The target is a class I SAM-dependent methyltransferase.

Target sequence: MSNSINSPTFDKIAAGWYGSRHHTIFKTELDELASRWQGGRLINIGCGHGADFLPFRDIFELFGIDESPEMLKFAAKYKKKYNFIAELKQADMRAIPYPEAYFDNAIAVASLHHIEGREEQLRALREMHRVMKPKAEAFITVWNACQPRFWLRRRDTYIPWRSGAEITQRFYHLFTYGEMEKLVRSAGFIIIKSVPEARYGLPVKHFSRNICLIIKRAD

Starting binder, the first template: MEKNEYEVTVPTDKKLKLRQFVRRLREAVQKEFPEILKEAHRALVPLARFLKQPGGKELFEKIRRADSATVKFKREKGKLVLELNVNEASS

Co-folded model of the target and the binder:
């Protein structure tokens, strides 16, 4: 089992990401969840530098995993800067290092789309399912294949990241709403909500930048 | 200094939100007893969960009407367990 398929790529971009993607773009969604969710243990799957933790920092015991040691180094910096506590582990989301039914809630923001292959994507979602308590909710986002800038791209593609003089290619599987919905149901989830990001203002839903799901472990 | 008991008191008021209450307690622990911060936060999470549920909202209203609240952390079998006391005002 390879635990570092994307780690070298994200290690290279971590500093730039921390600077240019410092805060979450999903503040509205995450604030609403933090208001409605009851507290307890929350896992952030593919946490990067940890921007998506902030809405949950007061009433949750926070846990984060990411494959990139450099991203986790910036996550340690981020949690110190914004004064919150989170346990951080280097891990592959296809093998989450926590027991069955350990978490009251989960988030996986912009992380699943970095996994190549349907079986591997399903393995990751089944691991998320396994570590969540029965009837627990999760929030997951992926990039939408149907957004205009991707109309000429293949579903499996590489998207460049510029860091100084270097360009680093990042793997993406671009999802559609139907595809994502089918995949999470196959992993044993019920879909509570399937919508664009809150900031999306155009009349055609299916051209959104992100696909955002609220899902629930059925059993 | 290693202790078996730790105590923090924070001001409360009618405008207090639950997240602010937990944050005040965490920050008080961080200032006075930083060595137990992670353990104290772990103990505060179940308290927050209880206060957020319908059965606990009445208690949180009492906290908001008081002048302060005191949380005592006691070490029992290697874990910090908390006790909450609502300090009603000199009204």

All structures and binding outcomes here are computed predictions, not measurements.

## Trial 1

What does R26S/R42Y/K52M do to the binder?

Result: Predicted binding is sharply reduced, and no reliable pose emerges. In the template, R26 (helix 1) and R42 (helix 2) form salt bridges with target D58 and E61. K52 (helix 2) hydrogen-bonds to the target backbone at A34, S35 and W37, which methionine's side chain cannot do. Any of these losses could be responsible.

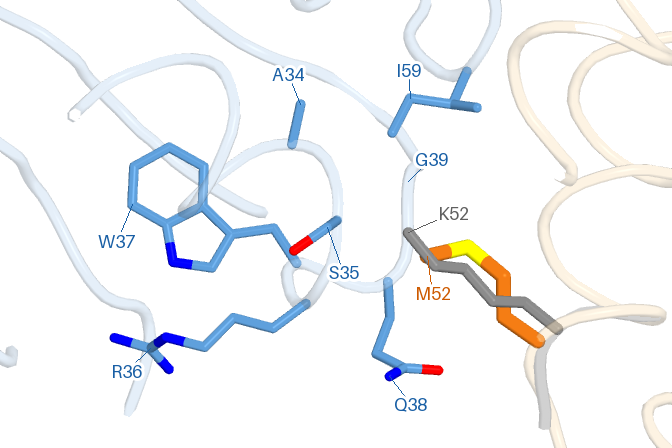
K52M near target A34, S35, W37 and Q38, with the old side chain gray, the new one orange and target residues blue. In every panel, a dashed line is a polar contact in that particular model; only those that persist from model to model count as bonds in the text.

## Trial 2

How does the milder-looking R19K/Q30Y/K38R fare?

Result: Predicted affinity falls. In helix 1, K19 still lies against target D58 but lacks arginine's hydrogen bond to the target's P55 backbone, while Y30 gives up glutamine's bond to target N83. In helix 2, R38 packs more closely on target I85, and R49 loses its bond to the target's G39 backbone. The new packing apparently fails to compensate.

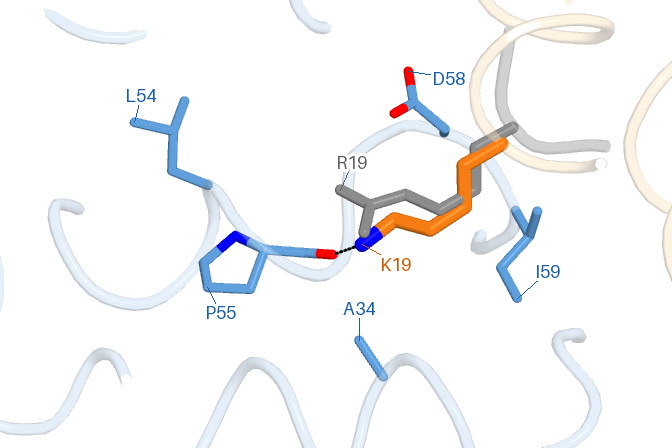
R19K beside target P55 and D58.

## Trial 3

Can R19Y/R49M/K52Y stand in for three basic side chains?

Result: The modelled interface deteriorates severely, leaving the binder's placement uncertain. Methionine cannot keep the salt bridge from R49, in helix 2, to target D104. The tyrosines replace residues that donated hydrogen bonds to the target backbone. Lost charge and added bulk are both plausible causes.

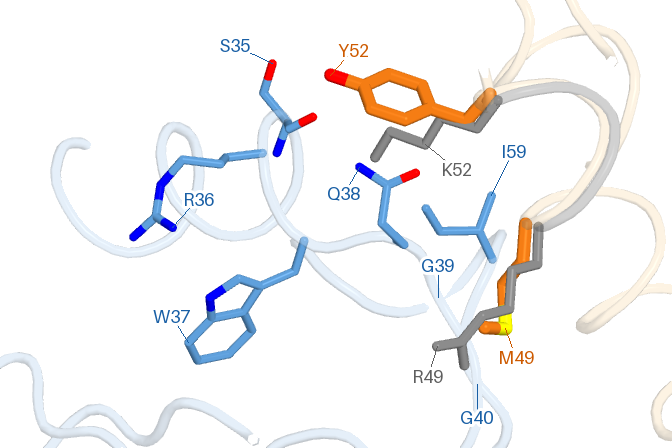
K52Y and R49M, laid onto the template's pose, near target S35, W37, Q38 and G39.

## Trial 4

What follows from R26H/Q30S/Q53W?

Result: Predicted affinity falls steeply, with no dependable pose. Histidine is shorter than arginine and mostly neutral, a poor partner for target D58, and serine may not reach target N83. Tryptophan also enlarges a binder loop residue that only grazed target Q38.

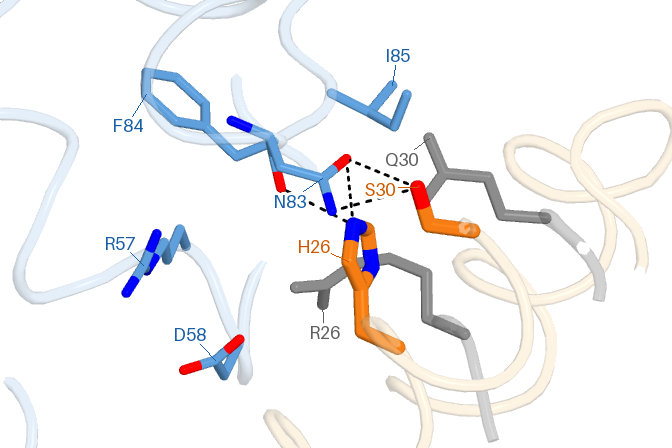
R26H and Q30S near target D58 and N83.

## Trial 5

Where does R19M/V22I/K38R lead?

Result: Predicted binding is greatly reduced, and the docking is unresolved. K38R allowed a pose in trial 2, so suspicion shifts toward helix 1. There, methionine replaces the arginine beside target P55 and D58, and isoleucine enlarges V22, which lightly touched target D58 and I59. The contacts do not settle the cause.

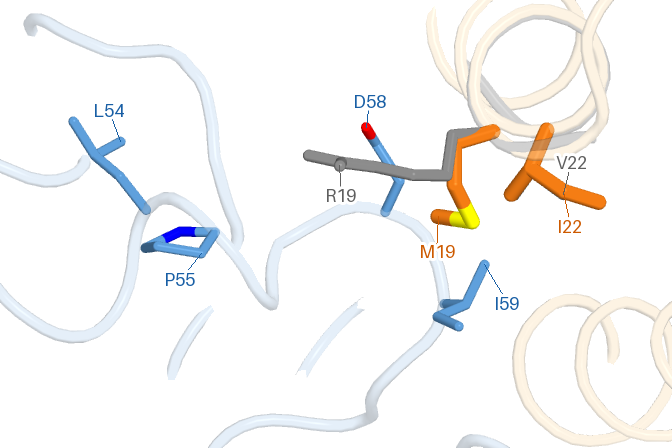
R19M and V22I, laid onto the template's pose, near target P55, D58 and I59.

## Trial 6

What happens with R19P/F33Y/P46A?

Result: The modelled interface improves, and this becomes the template. P19 rests on target D58, and binder V22 now packs there too. The bonds from binder 19 and 49 to the target's P55 and G39 backbone are gone, so neither is essential. Binder Y33 (a loop) and A46 (helix 2) make no lasting target contact. Proline often suits a helix's start, and alanine its middle, so the benefit may lie partly in the binder's fold, though no change is tested alone.

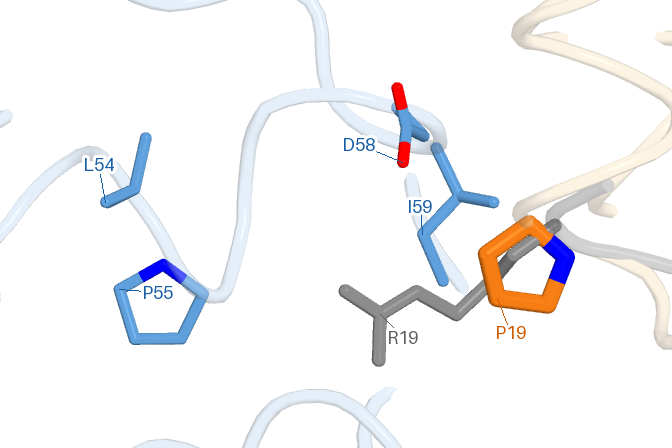
R19P next to target D58 and I59.

## Trial 7

How does helix 2 respond to H41V/V45L/K52R?

Result: Predicted affinity drops heavily, and no trustworthy pose remains. H41 hydrogen-bonded to the target's F60 backbone, which valine's side chain cannot do. V45 sat against target G40, I59 and F60, where leucine may be too large. Arginine keeps the charge of K52 but may fit the target backbone around S35 differently.

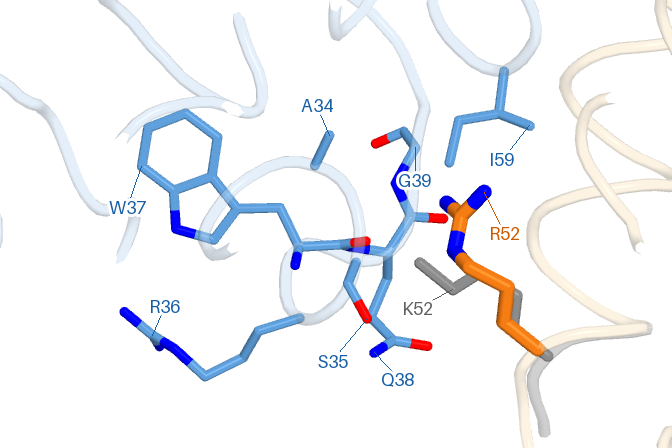
K52R, laid onto the template's pose, near target A34, S35 and W37.

## Trial 8

What is the effect of R23Y/R42N/V45T?

Result: The modelled interface deteriorates badly, without a settled pose. Replacing R23 in helix 1 removes a possible repulsion from target R57, but also a salt bridge to target D58. Asparagine cannot keep R42's charge pairing with target E61. Threonine matches valine's shape at 45, yet brings a hydroxyl to a nonpolar contact.

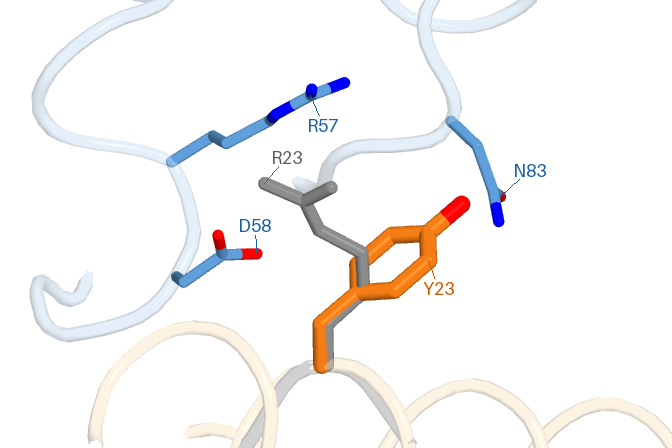
R23Y, laid onto the template's pose, near target R57 and D58.

## Trial 9

What do the aromatic rings of P19W/R26Y/K52Y bring?

Result: Predicted binding is much reduced, and the binder cannot be placed reliably. Tryptophan replaces a compact residue against target D58. Y26 cannot keep arginine's salt bridge to D58 and probably disturbs its bonds to the target backbone at R57 and N83. K52Y recurs from trial 3, again alongside other changes, so its share is unknown.

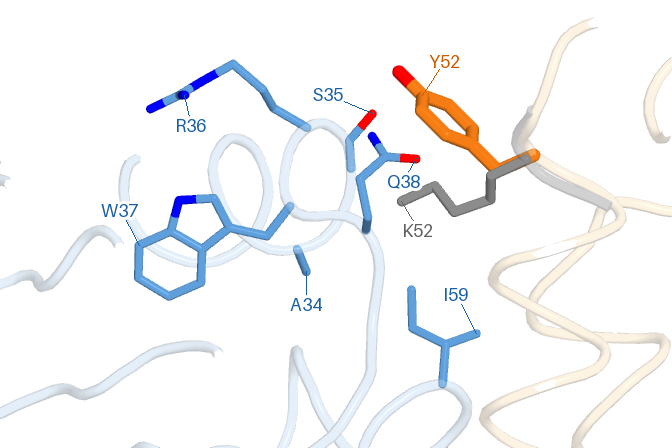
K52Y, laid onto the template's pose, near target S35, W37 and Q38.

## Trial 10

Does K38V/E76K/A89K make a difference?

Result: Predicted affinity rises, and these changes join the template. V38 only brushes target I85, as lysine did. Binder K76 (strand 2) and K89 (a loop) have no persistent target contact. Binder V22 gains packing on target I59, which may help, but the contacts do not reveal which change matters.

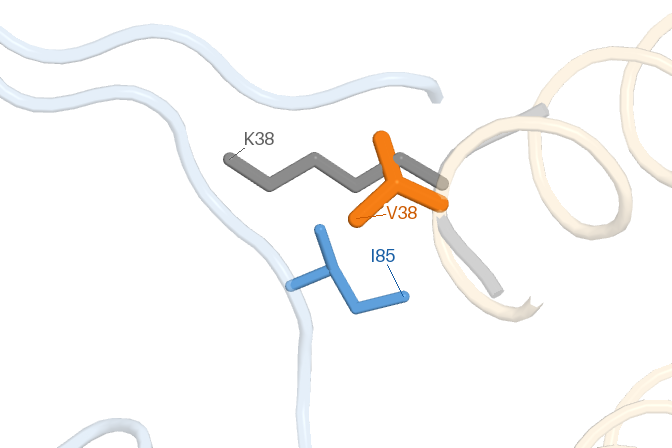
K38V beside target I85.

## Trial 11

What comes of Q30S/R42H/V45W?

Result: Predicted affinity falls a long way, and the pose is indeterminate. Serine shortens the partner of target N83, and histidine is unlikely to sustain the salt bridge to target E61. Tryptophan may overfill the space that V45 occupied against target G40, I59 and F60.

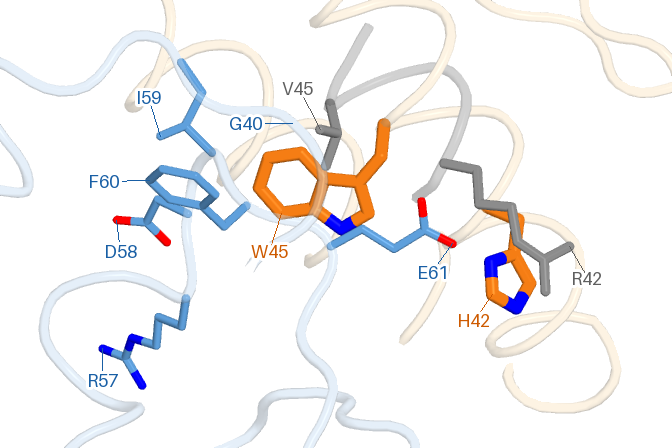
V45W and R42H near target G40, I59, F60 and E61.

## Trial 12

How does the template take E27M/E32Q/K77G?

Result: Predicted binding is essentially unchanged, and the template stays. In helix 1, M27 skims target N83 as glutamate did. Binder 32 (helix 1) and 77 (a loop) have no steady target contact before or after. Binder V22 loses its packing on target I59 without evident cost, which weakens that explanation for trial 10.

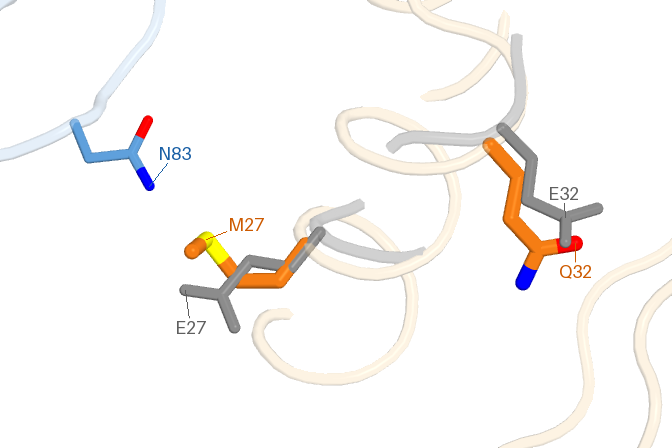
E27M and E32Q, with target N83.

## Trial 13

What should we expect from L18E/V45S/R49P?

Result: The modelled interface deteriorates drastically, with no credible pose. Glutamate puts a charge in helix 1 where leucine grazed target I59. Serine offers less nonpolar surface than V45. Proline removes R49's salt bridge to target D104 and may also distort helix 2.

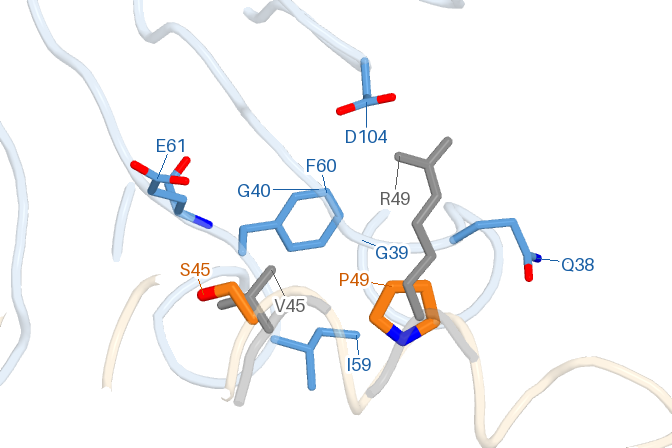
V45S and R49P, laid onto the template's pose, near target G40, I59, F60 and D104.

## Trial 14

And what about E27L/V38I/V45D?

Result: Predicted binding is strongly reduced, and no clear pose is found. Binder 27 and 38 were only marginally in touch with target N83 and I85, and both have tolerated other residues. V45D is the likelier cause, since it puts a negative charge against target I59 and near target E61.

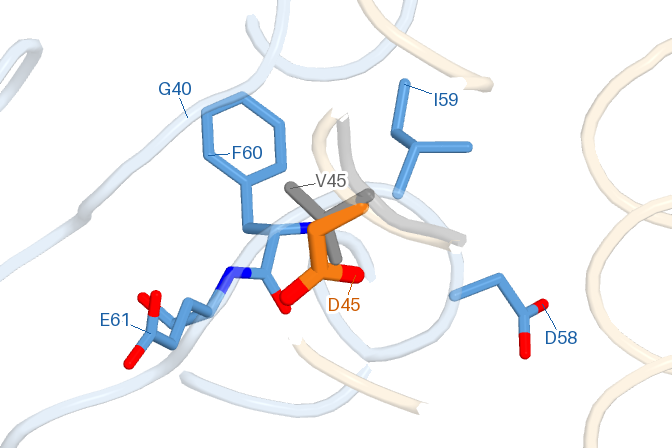
V45D, laid onto the template's pose, near target G40, I59, F60 and E61.

## Trial 15

What does E27L/A28E/F50A do?

Result: Predicted affinity holds about level, and the template is kept. L27 still just reaches target N83. Binder 28 (helix 1) and 50 (helix 2) make no regular target contact, although binder K52 loses its packing on target I59. That E27L is tolerated here strengthens the case against V45D in trial 14.

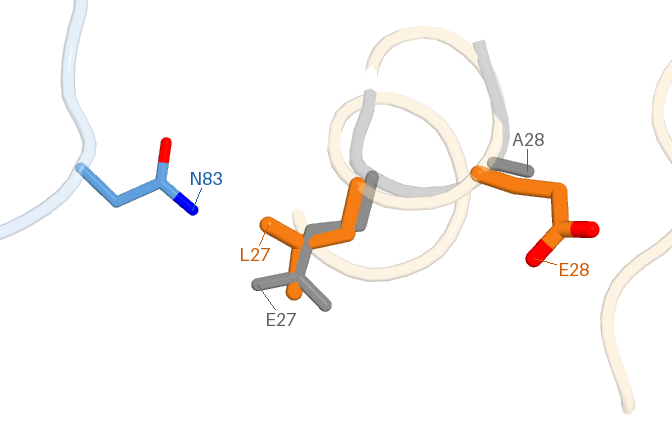
E27L and A28E, with target N83.

## What the target wants

The best design comes from trial 10 and carries R19P/F33Y/K38V/P46A/E76K/A89K. Its modelled interface is confident, and predicted binding is greatly improved over the start.

Final sequence: MEKNEYEVTVPTDKKLKLPQFVRRLREAVQKEYPEILVEAHRALVALARFLKQPGGKELFEKIRRADSATVKFKRKKGKLVLELNVNEKSS

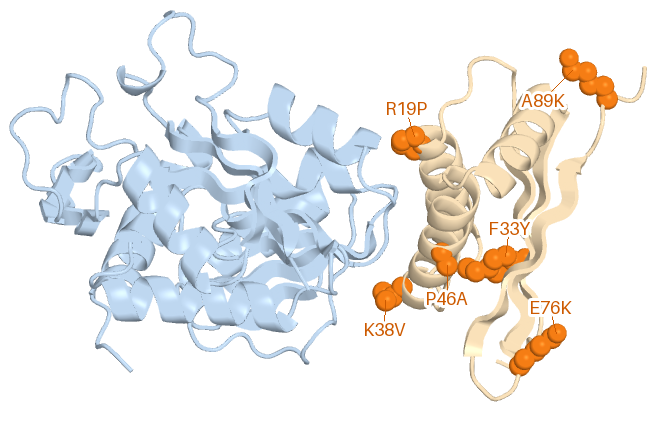
The final complex, with the target pale blue, the binder pale orange and side chains that differ from the start as orange spheres.

The predictions favor long, positive side chains facing the target's acidic residues: binder R23 and R26 at D58, R42 at E61, and R49 at D104. They also favor keeping the hydrogen bonds from binder Q30 to target N83, H41 to the target's F60 backbone, and K52 to the target backbone at S35 and W37.

Compact nonpolar residues supply the packing. Binder P19 and V22 lie on target D58 and I59, A48 on I59, L37 on I85, and V45 on G40, I59 and F60. Every variant with a larger, polar or charged residue at 45 fared far worse in the predictions, as did every variant replacing K52.

Because changes always came in groups, these preferences are inferences. The predictions argue against removing the salt bridges, crowding the contacts with aromatic rings or putting proline in the middle of helix 2. They leave more freedom at the edge of the interface and away from it, where most of the retained changes lie.